A nanobody on the immR regulator: charged and greasy chemistry side by side

How can one small binding surface satisfy acids, a lysine and a greasy patch at once? That is the problem posed by the HTH-type transcriptional regulator immR from Peptoniphilus, a member of a family that typically binds DNA through a helix-turn-helix. At the site studied here, acidic D16 and D21 lie near basic K25, while L11, F55 and F61 offer hydrophobic surface and N10, S14 and S15 add polar groups. The labels below come from computed interface scores on modelled structures, not from measured affinities.

Target sequence: MLSFGARLKNLRISSDMTQLDLSKKLNVSRATVGRYETEERFPDKETLIKLADIFNVSLDFLLGREYKNINISSITLNDSLDPYSVSTFIHEILLENLKKLNIETNIINDSSFLNNVITYGLQAGLKIYLLEKNQNM

The binder is a nanobody of 119 residues, numbered sequentially along the chain. In its starting model, framework R47 forms salt bridges with target D16 and D21, and CDR2 residues D54 and D56 pair with target K25. In CDR3, R98 pairs with D16, and D103 sits among N10, L11 and F61. This is the first baseline.

Starting binder sequence: QVQLQESGGGLVQAGGSLRLSCAASGISLSNNIVAWYRQTPGKQRERIAIIFLDEDTDYVDSVKGRFTISRDDAKNTMYLQMNSLIPEDTAVYYCNLRKLIGDSALVFWGRGTQVTVSS

1. What happens when CDR3 takes the mutations R98K and I101V together?
Prediction: the modelled interface deteriorates sharply, so the baseline stands. R98 had bonded to the backbone of target S14 and formed a salt bridge with D16, whereas I101 had no steady contact. The mutant yields no reliable pose, so its new contacts cannot be read. Lysine keeps the positive charge, and the pair of mutations leaves the cause open.

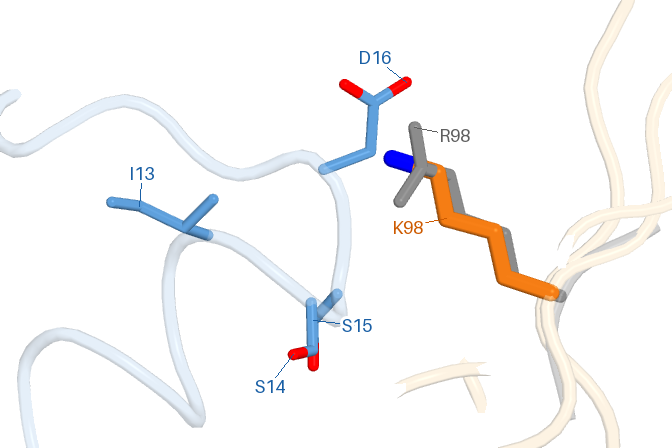
Close-up of R98K near target I13, S14, S15 and D16, with the variant laid onto the earlier design's pose, the old side chain gray, the new one orange and the target blue. These views use one predicted model apiece and draw its polar contacts as dashes; only those that persist from model to model count as bonds in the text.

2. Can CDR2 mutation L53V work alongside CDR3 mutations G102L and D103L?
Prediction: the modelled interface improves, and this mutant becomes the baseline. L103 gives up the hydrogen bond D103 made to target N10 but now lies against R7, L11 and F61, and its backbone bond to S14 remains. L102 covers F61, while V53 touches F55 and N56. Replacing a charge with hydrophobic surface beside L11 and F61 probably contributes, though the three mutations are not separated.

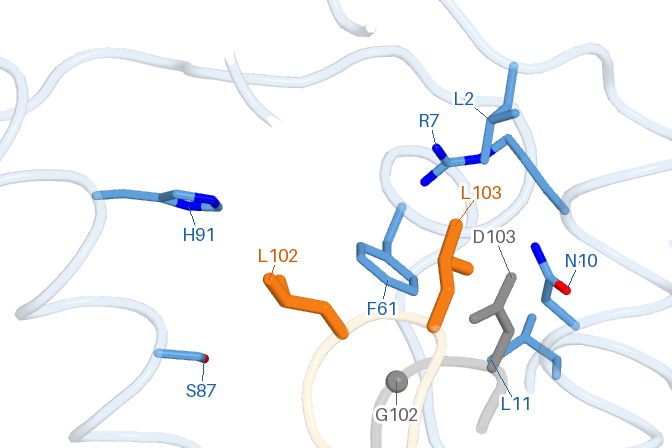
Close-up of D103L and G102L, with target L2, R7, N10, L11, F61, S87 and H91.

3. Is a larger aromatic at CDR2 position 52 useful when its neighbor turns polar, as in F52W with V53T?
Prediction: the modelled interface is essentially unchanged, and the baseline is kept. W52 reaches target D16, M17, D21 and K25, where F52 met only M17. T53, however, trades contact with F55 and N56 for a hydrogen bond to the backbone of I54. The gain in aromatic surface may be offset by the loss of hydrophobic contact next door.

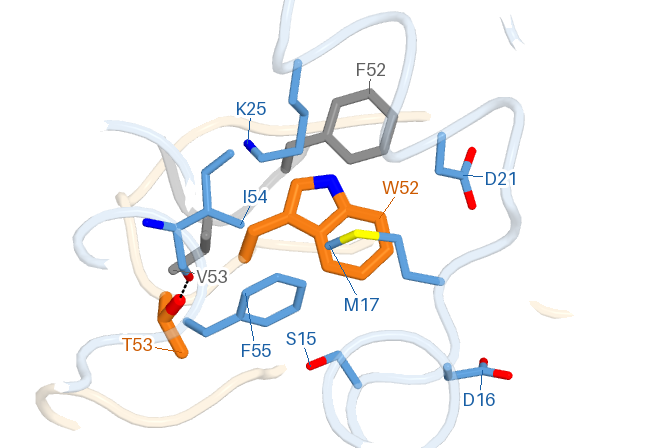
Close-up of F52W and V53T, with target S15, D16, M17, D21, K25, I54 and F55.

4. Does CDR1 need a side chain at position 33, or will I33G do?
Prediction: this mutation is expected to hurt, and the baseline does not change. I33 rested against target S15; G33 has no steady contact, and R47 also loses some of its contact with D16. Since glycine has no side chain to offer, the lost surface is a likely reason.

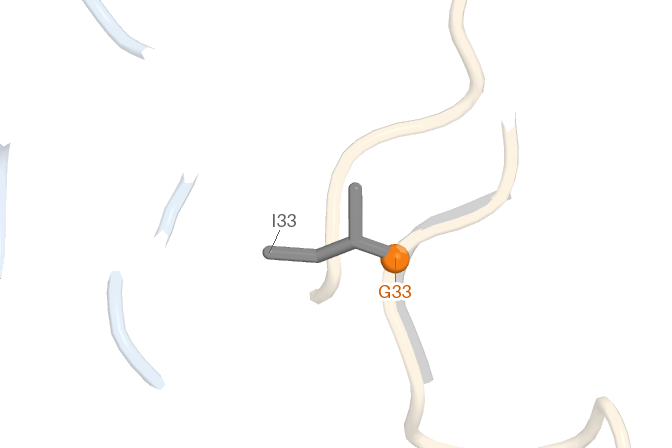
Close-up of I33G, with the old binder laid onto the new pose and no target residue close enough to be drawn.

5. What does F52W do in CDR2 when V53 is left alone?
Prediction: the modelled interface improves, and W52 enters the baseline. The tryptophan spans target D16, M17, D21 and K25, compared with M17 alone for F52, although R47 again loses some contact with D16. The larger aromatic surface plausibly explains the gain, and here the mutation stands by itself.

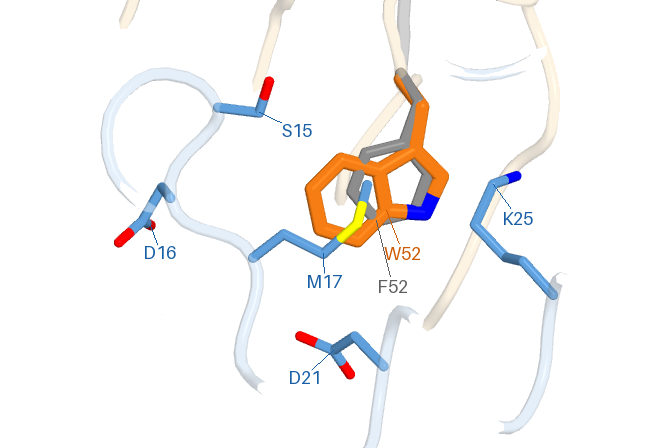
Close-up of F52W, with the old binder laid onto the new pose and target S15, D16, M17, D21 and K25 drawn.

6. How does the baseline respond to W52F and V53L in CDR2 plus L103D in CDR3?
Prediction: a sharp deterioration, so none of the three is adopted. The model no longer settles on a dependable pose, leaving no new contacts to interpret. W52 and L103 had each covered a good stretch of the target, and putting a charge back at 103 beside L11 and F61 may be costly. The trial cannot divide the blame.

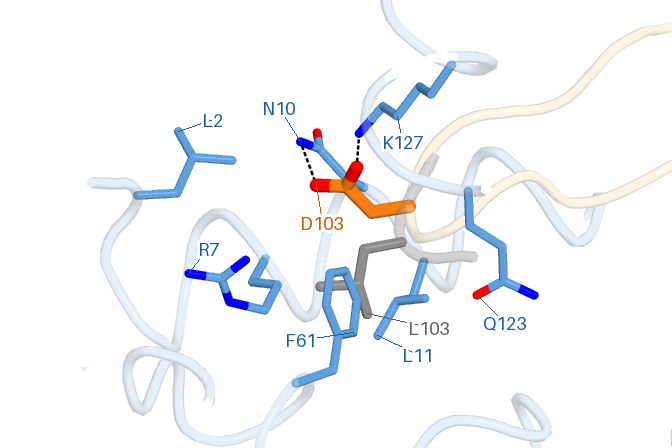
Close-up of L103D, with target L2, R7, N10, L11, F61, Q123 and K127.

7. If leucine sits at CDR3 position 103, would the aromatic ring of L103F sit there too?
Prediction: the modelled interface deteriorates, and L103 stays. F103 still meets target R7, L11 and F61, adds N10, and keeps the backbone bond to S14. The contact pattern therefore doesn't account for the loss; the ring's greater bulk may fit less well, but that is only an inference.

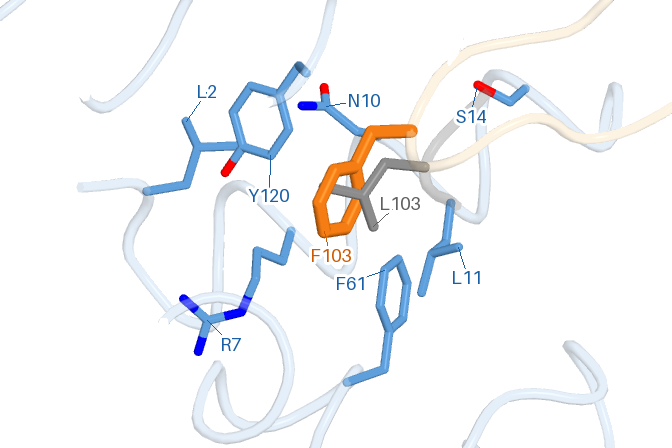
Close-up of L103F, with target L2, R7, N10, L11, S14, F61 and Y120.

8. What follows from G26Q in CDR1 together with R98K, L106I and F108N in CDR3?
Prediction: this mutant is expected to hurt, and the baseline holds. K98 preserves the salt bridge with target D16 but loses the side-chain hydrogen bond to the backbone of S14. Positions 26 and 108 have no steady contact before or after, and 106 loses only a faint touch on K127. The missing bond is a reasonable suspect, not a proven one.

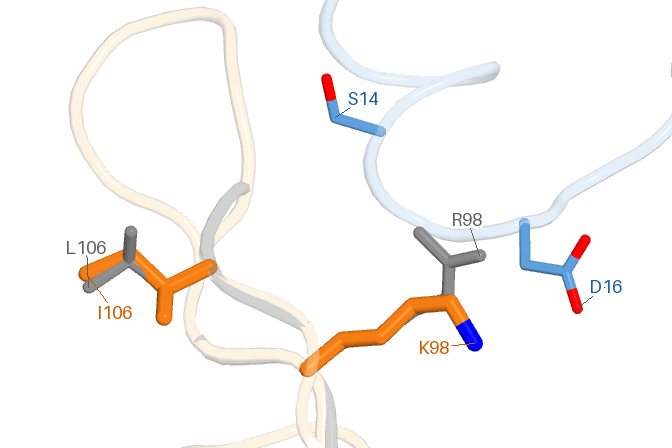
Close-up of R98K and L106I, with the old binder laid onto the new pose and target S14 and D16 drawn.

9. Could a tyrosine replace an acid in CDR2, as in D56Y?
Prediction: the modelled interface deteriorates, and D56 is retained. The aspartate formed a salt bridge with target K25; the tyrosine only grazes that lysine. Losing a negative charge opposite a positive one is the likely reason, and no other mutation clouds the comparison.

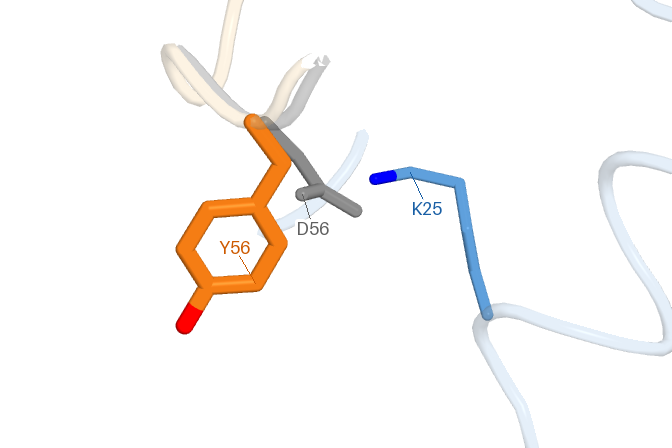
Close-up of D56Y, with the old binder laid onto the new pose and target K25 drawn.

10. Does the branching of a hydrophobic side chain matter at CDR3 position 106, tested by L106I?
Prediction: hardly any difference, so the baseline remains in place. L106 had only a marginal touch on target K127, and I106 settles against Y120 instead. The two side chains are equal in size and both hydrophobic, which fits the flat result.

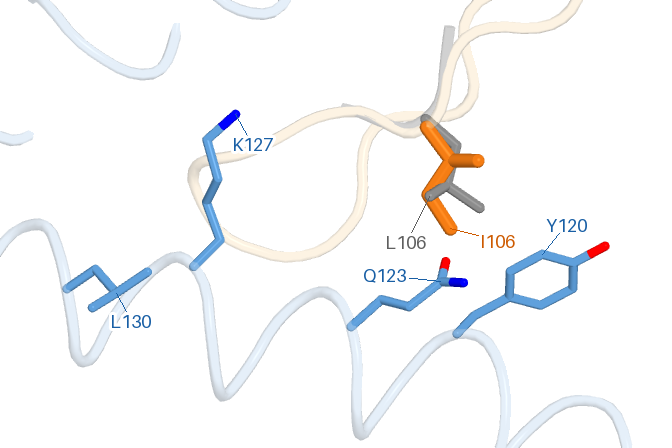
Close-up of L106I, with target Y120, Q123, K127 and L130.

11. What if CDR2 takes V53I while CDR3 takes R98K?
Prediction: the modelled interface deteriorates, and neither mutation is carried forward. I53 touches the same target residues as V53, F55 and N56. K98 holds its salt bridge with D16 but drops the hydrogen bond to the backbone of S14, even as F108 gains contact with Y120. That lost bond may matter, though the paired mutations prevent a firm assignment.

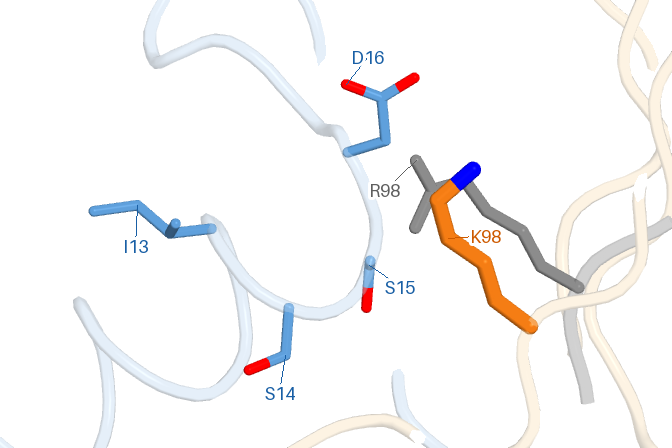
Close-up of R98K, with target I13, S14, S15 and D16.

12. Can the baseline absorb I33L in CDR1, D56Y in CDR2, and I101P and L102F in CDR3?
Prediction: the modelled interface deteriorates sharply, and the baseline is untouched. No trustworthy pose emerges. D56Y again removes the negative charge that paired with target K25, which probably does not help, but the collapse cannot be pinned on any one of the four.

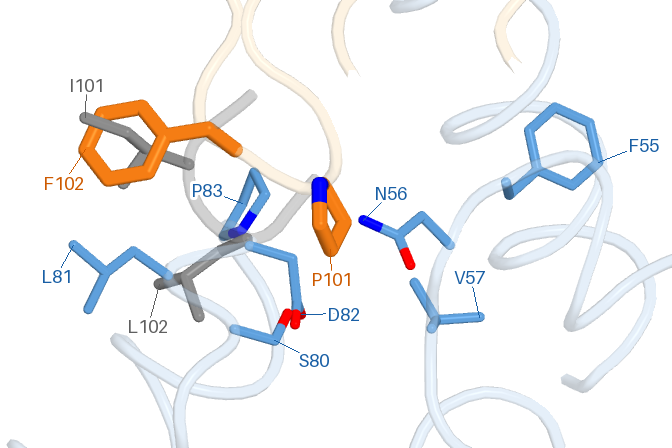
Close-up of L102F and I101P, with target F55, N56, V57, S80, L81, D82 and P83.

13. How do W52F in CDR2 and I101F and L103D in CDR3 behave as a set?
Prediction: a severe loss, with the baseline unchanged. F52 keeps target M17 and K25 but gives up D16 and D21. D103 loses R7 and L11, though it meets N10 and F61 and keeps its backbone bond to S14. F101 finds no steady contact. Reduced aromatic surface at 52 and a charge near the greasy patch could both contribute.

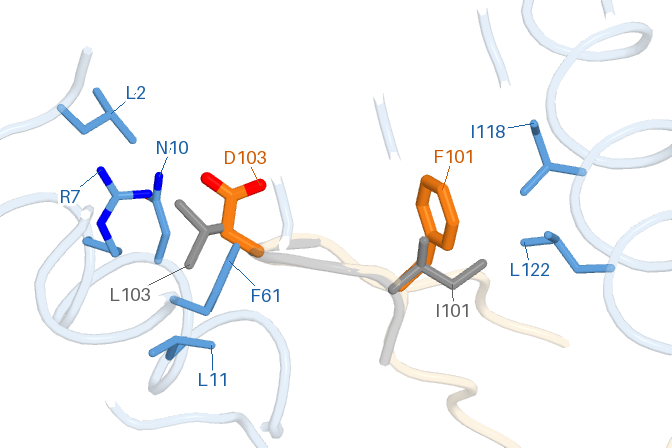
Close-up of L103D and I101F, with the old binder laid onto the new pose and target L2, R7, N10, L11, F61, I118 and L122 drawn.

14. Is there room for V53L in CDR2 with L100M in CDR3?
Prediction: the modelled interface improves, and both mutations join the baseline. L53 touches target F55 and N56, just as V53 did. M100 extends from S14 alone to L11, S14 and S15. Methionine's long, flexible, nonpolar side chain may help it reach further, but the pair shares the credit.

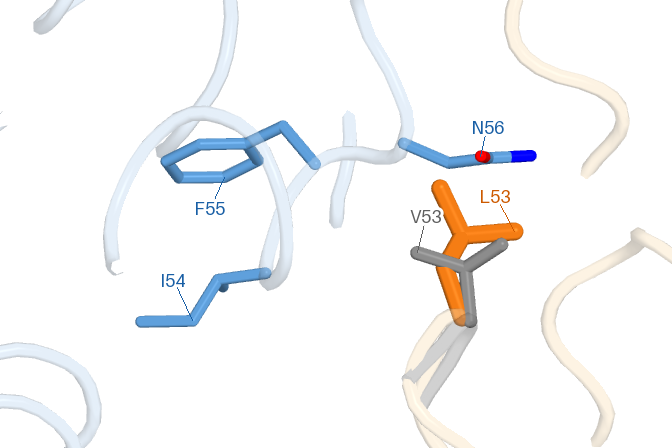
Close-up of V53L, with target I54, F55 and N56.

15. What do I33L in CDR1, E55G in CDR2, and L102G and S104Q in CDR3 do together?
Prediction: this mutant is expected to help, and it becomes the baseline. L33 still rests against target S15, position 55 has no steady contact either way, and Q104 merely brushes S14, as S104 did. G102 gives up most of L102's contact with F61, while L103 gains N10. These small changes do not clearly explain the improvement, and no single mutation can claim it.

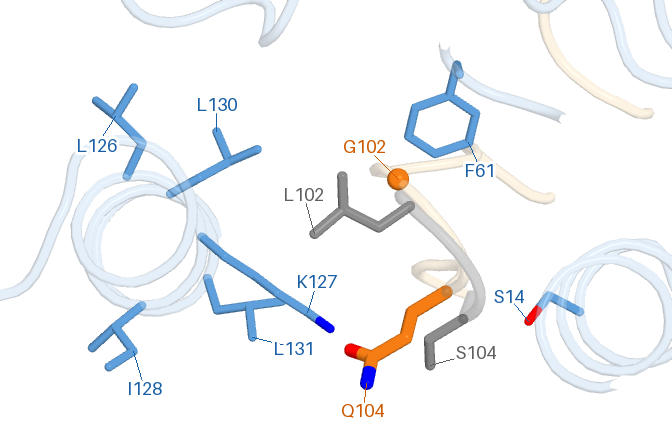
Close-up of L102G and S104Q, with target S14, F61, L126, K127, I128, L130 and L131.

16. Would a plain aliphatic side chain serve in CDR2, with W52L joined by L106V in CDR3?
Prediction: the modelled interface deteriorates sharply, and W52 and L106 are kept. L52 holds on to target K25 but loses D16, M17 and D21; R47 loses its salt bridge with D21, and L53 its contact with N56. Position 106 has no steady contact before or after. The smaller, non-aromatic side chain at 52 is the likelier weakness, though the mutations came together.

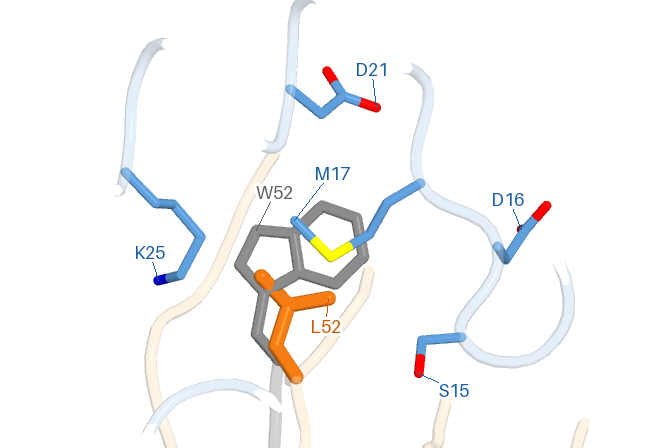
Close-up of W52L, with target S15, D16, M17, D21 and K25.

The overall best is therefore the mutant from paragraph 15, predicted to be far better than the starting design.

Best binder sequence: QVQLQESGGGLVQAGGSLRLSCAASGISLSNNLVAWYRQTPGKQRERIAIIWLDGDTDYVDSVKGRFTISRDDAKNTMYLQMNSLIPEDTAVYYCNLRKMIGLQALVFWGRGTQVTVSS

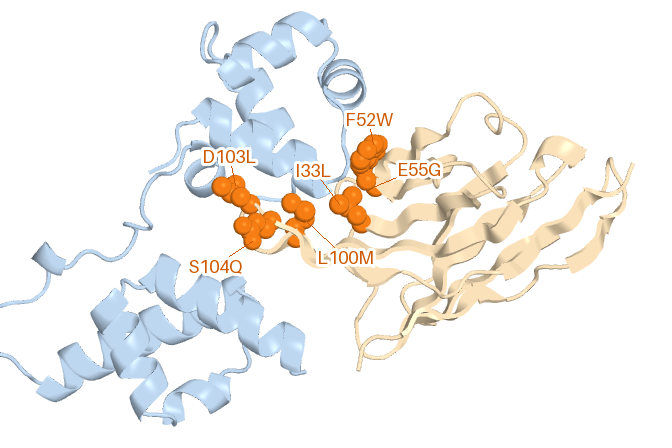
The whole final complex, with the target pale blue, the binder pale orange and side chains that differ from the start as orange spheres.

What does this target want from a binder? The predictions favor a broad aromatic at position 52: tryptophan beats phenylalanine in a direct comparison, and the mutants that shrink it all fare badly, though always with companions. Next to the target's K25, they favor an acid at 56, since tyrosine alone hurts. D54 also pairs with K25 but was never varied.

Against L11 and F61, position 103 favors leucine. Phenylalanine alone is worse, and returning to aspartate coincides with large losses, always alongside other mutations. Position 33 needs a side chain; isoleucine and leucine both appear in good designs, while glycine hurts. At 53, hydrophobic valine or leucine suits F55 better than threonine appears to, and at 100 methionine is promising but untested alone.

For the acidic side, arginine at 98 looks safer than lysine, which appears only in losing mutants but never by itself. R47 and Y37 both engage D16 and were never changed. Positions 102 and 106 seem more tolerant: glycine returns at 102 in the best design, and isoleucine at 106 changes little. The things to avoid are losing the acid facing K25, trimming the aromatic at 52, and placing a charge or a bulkier ring at 103.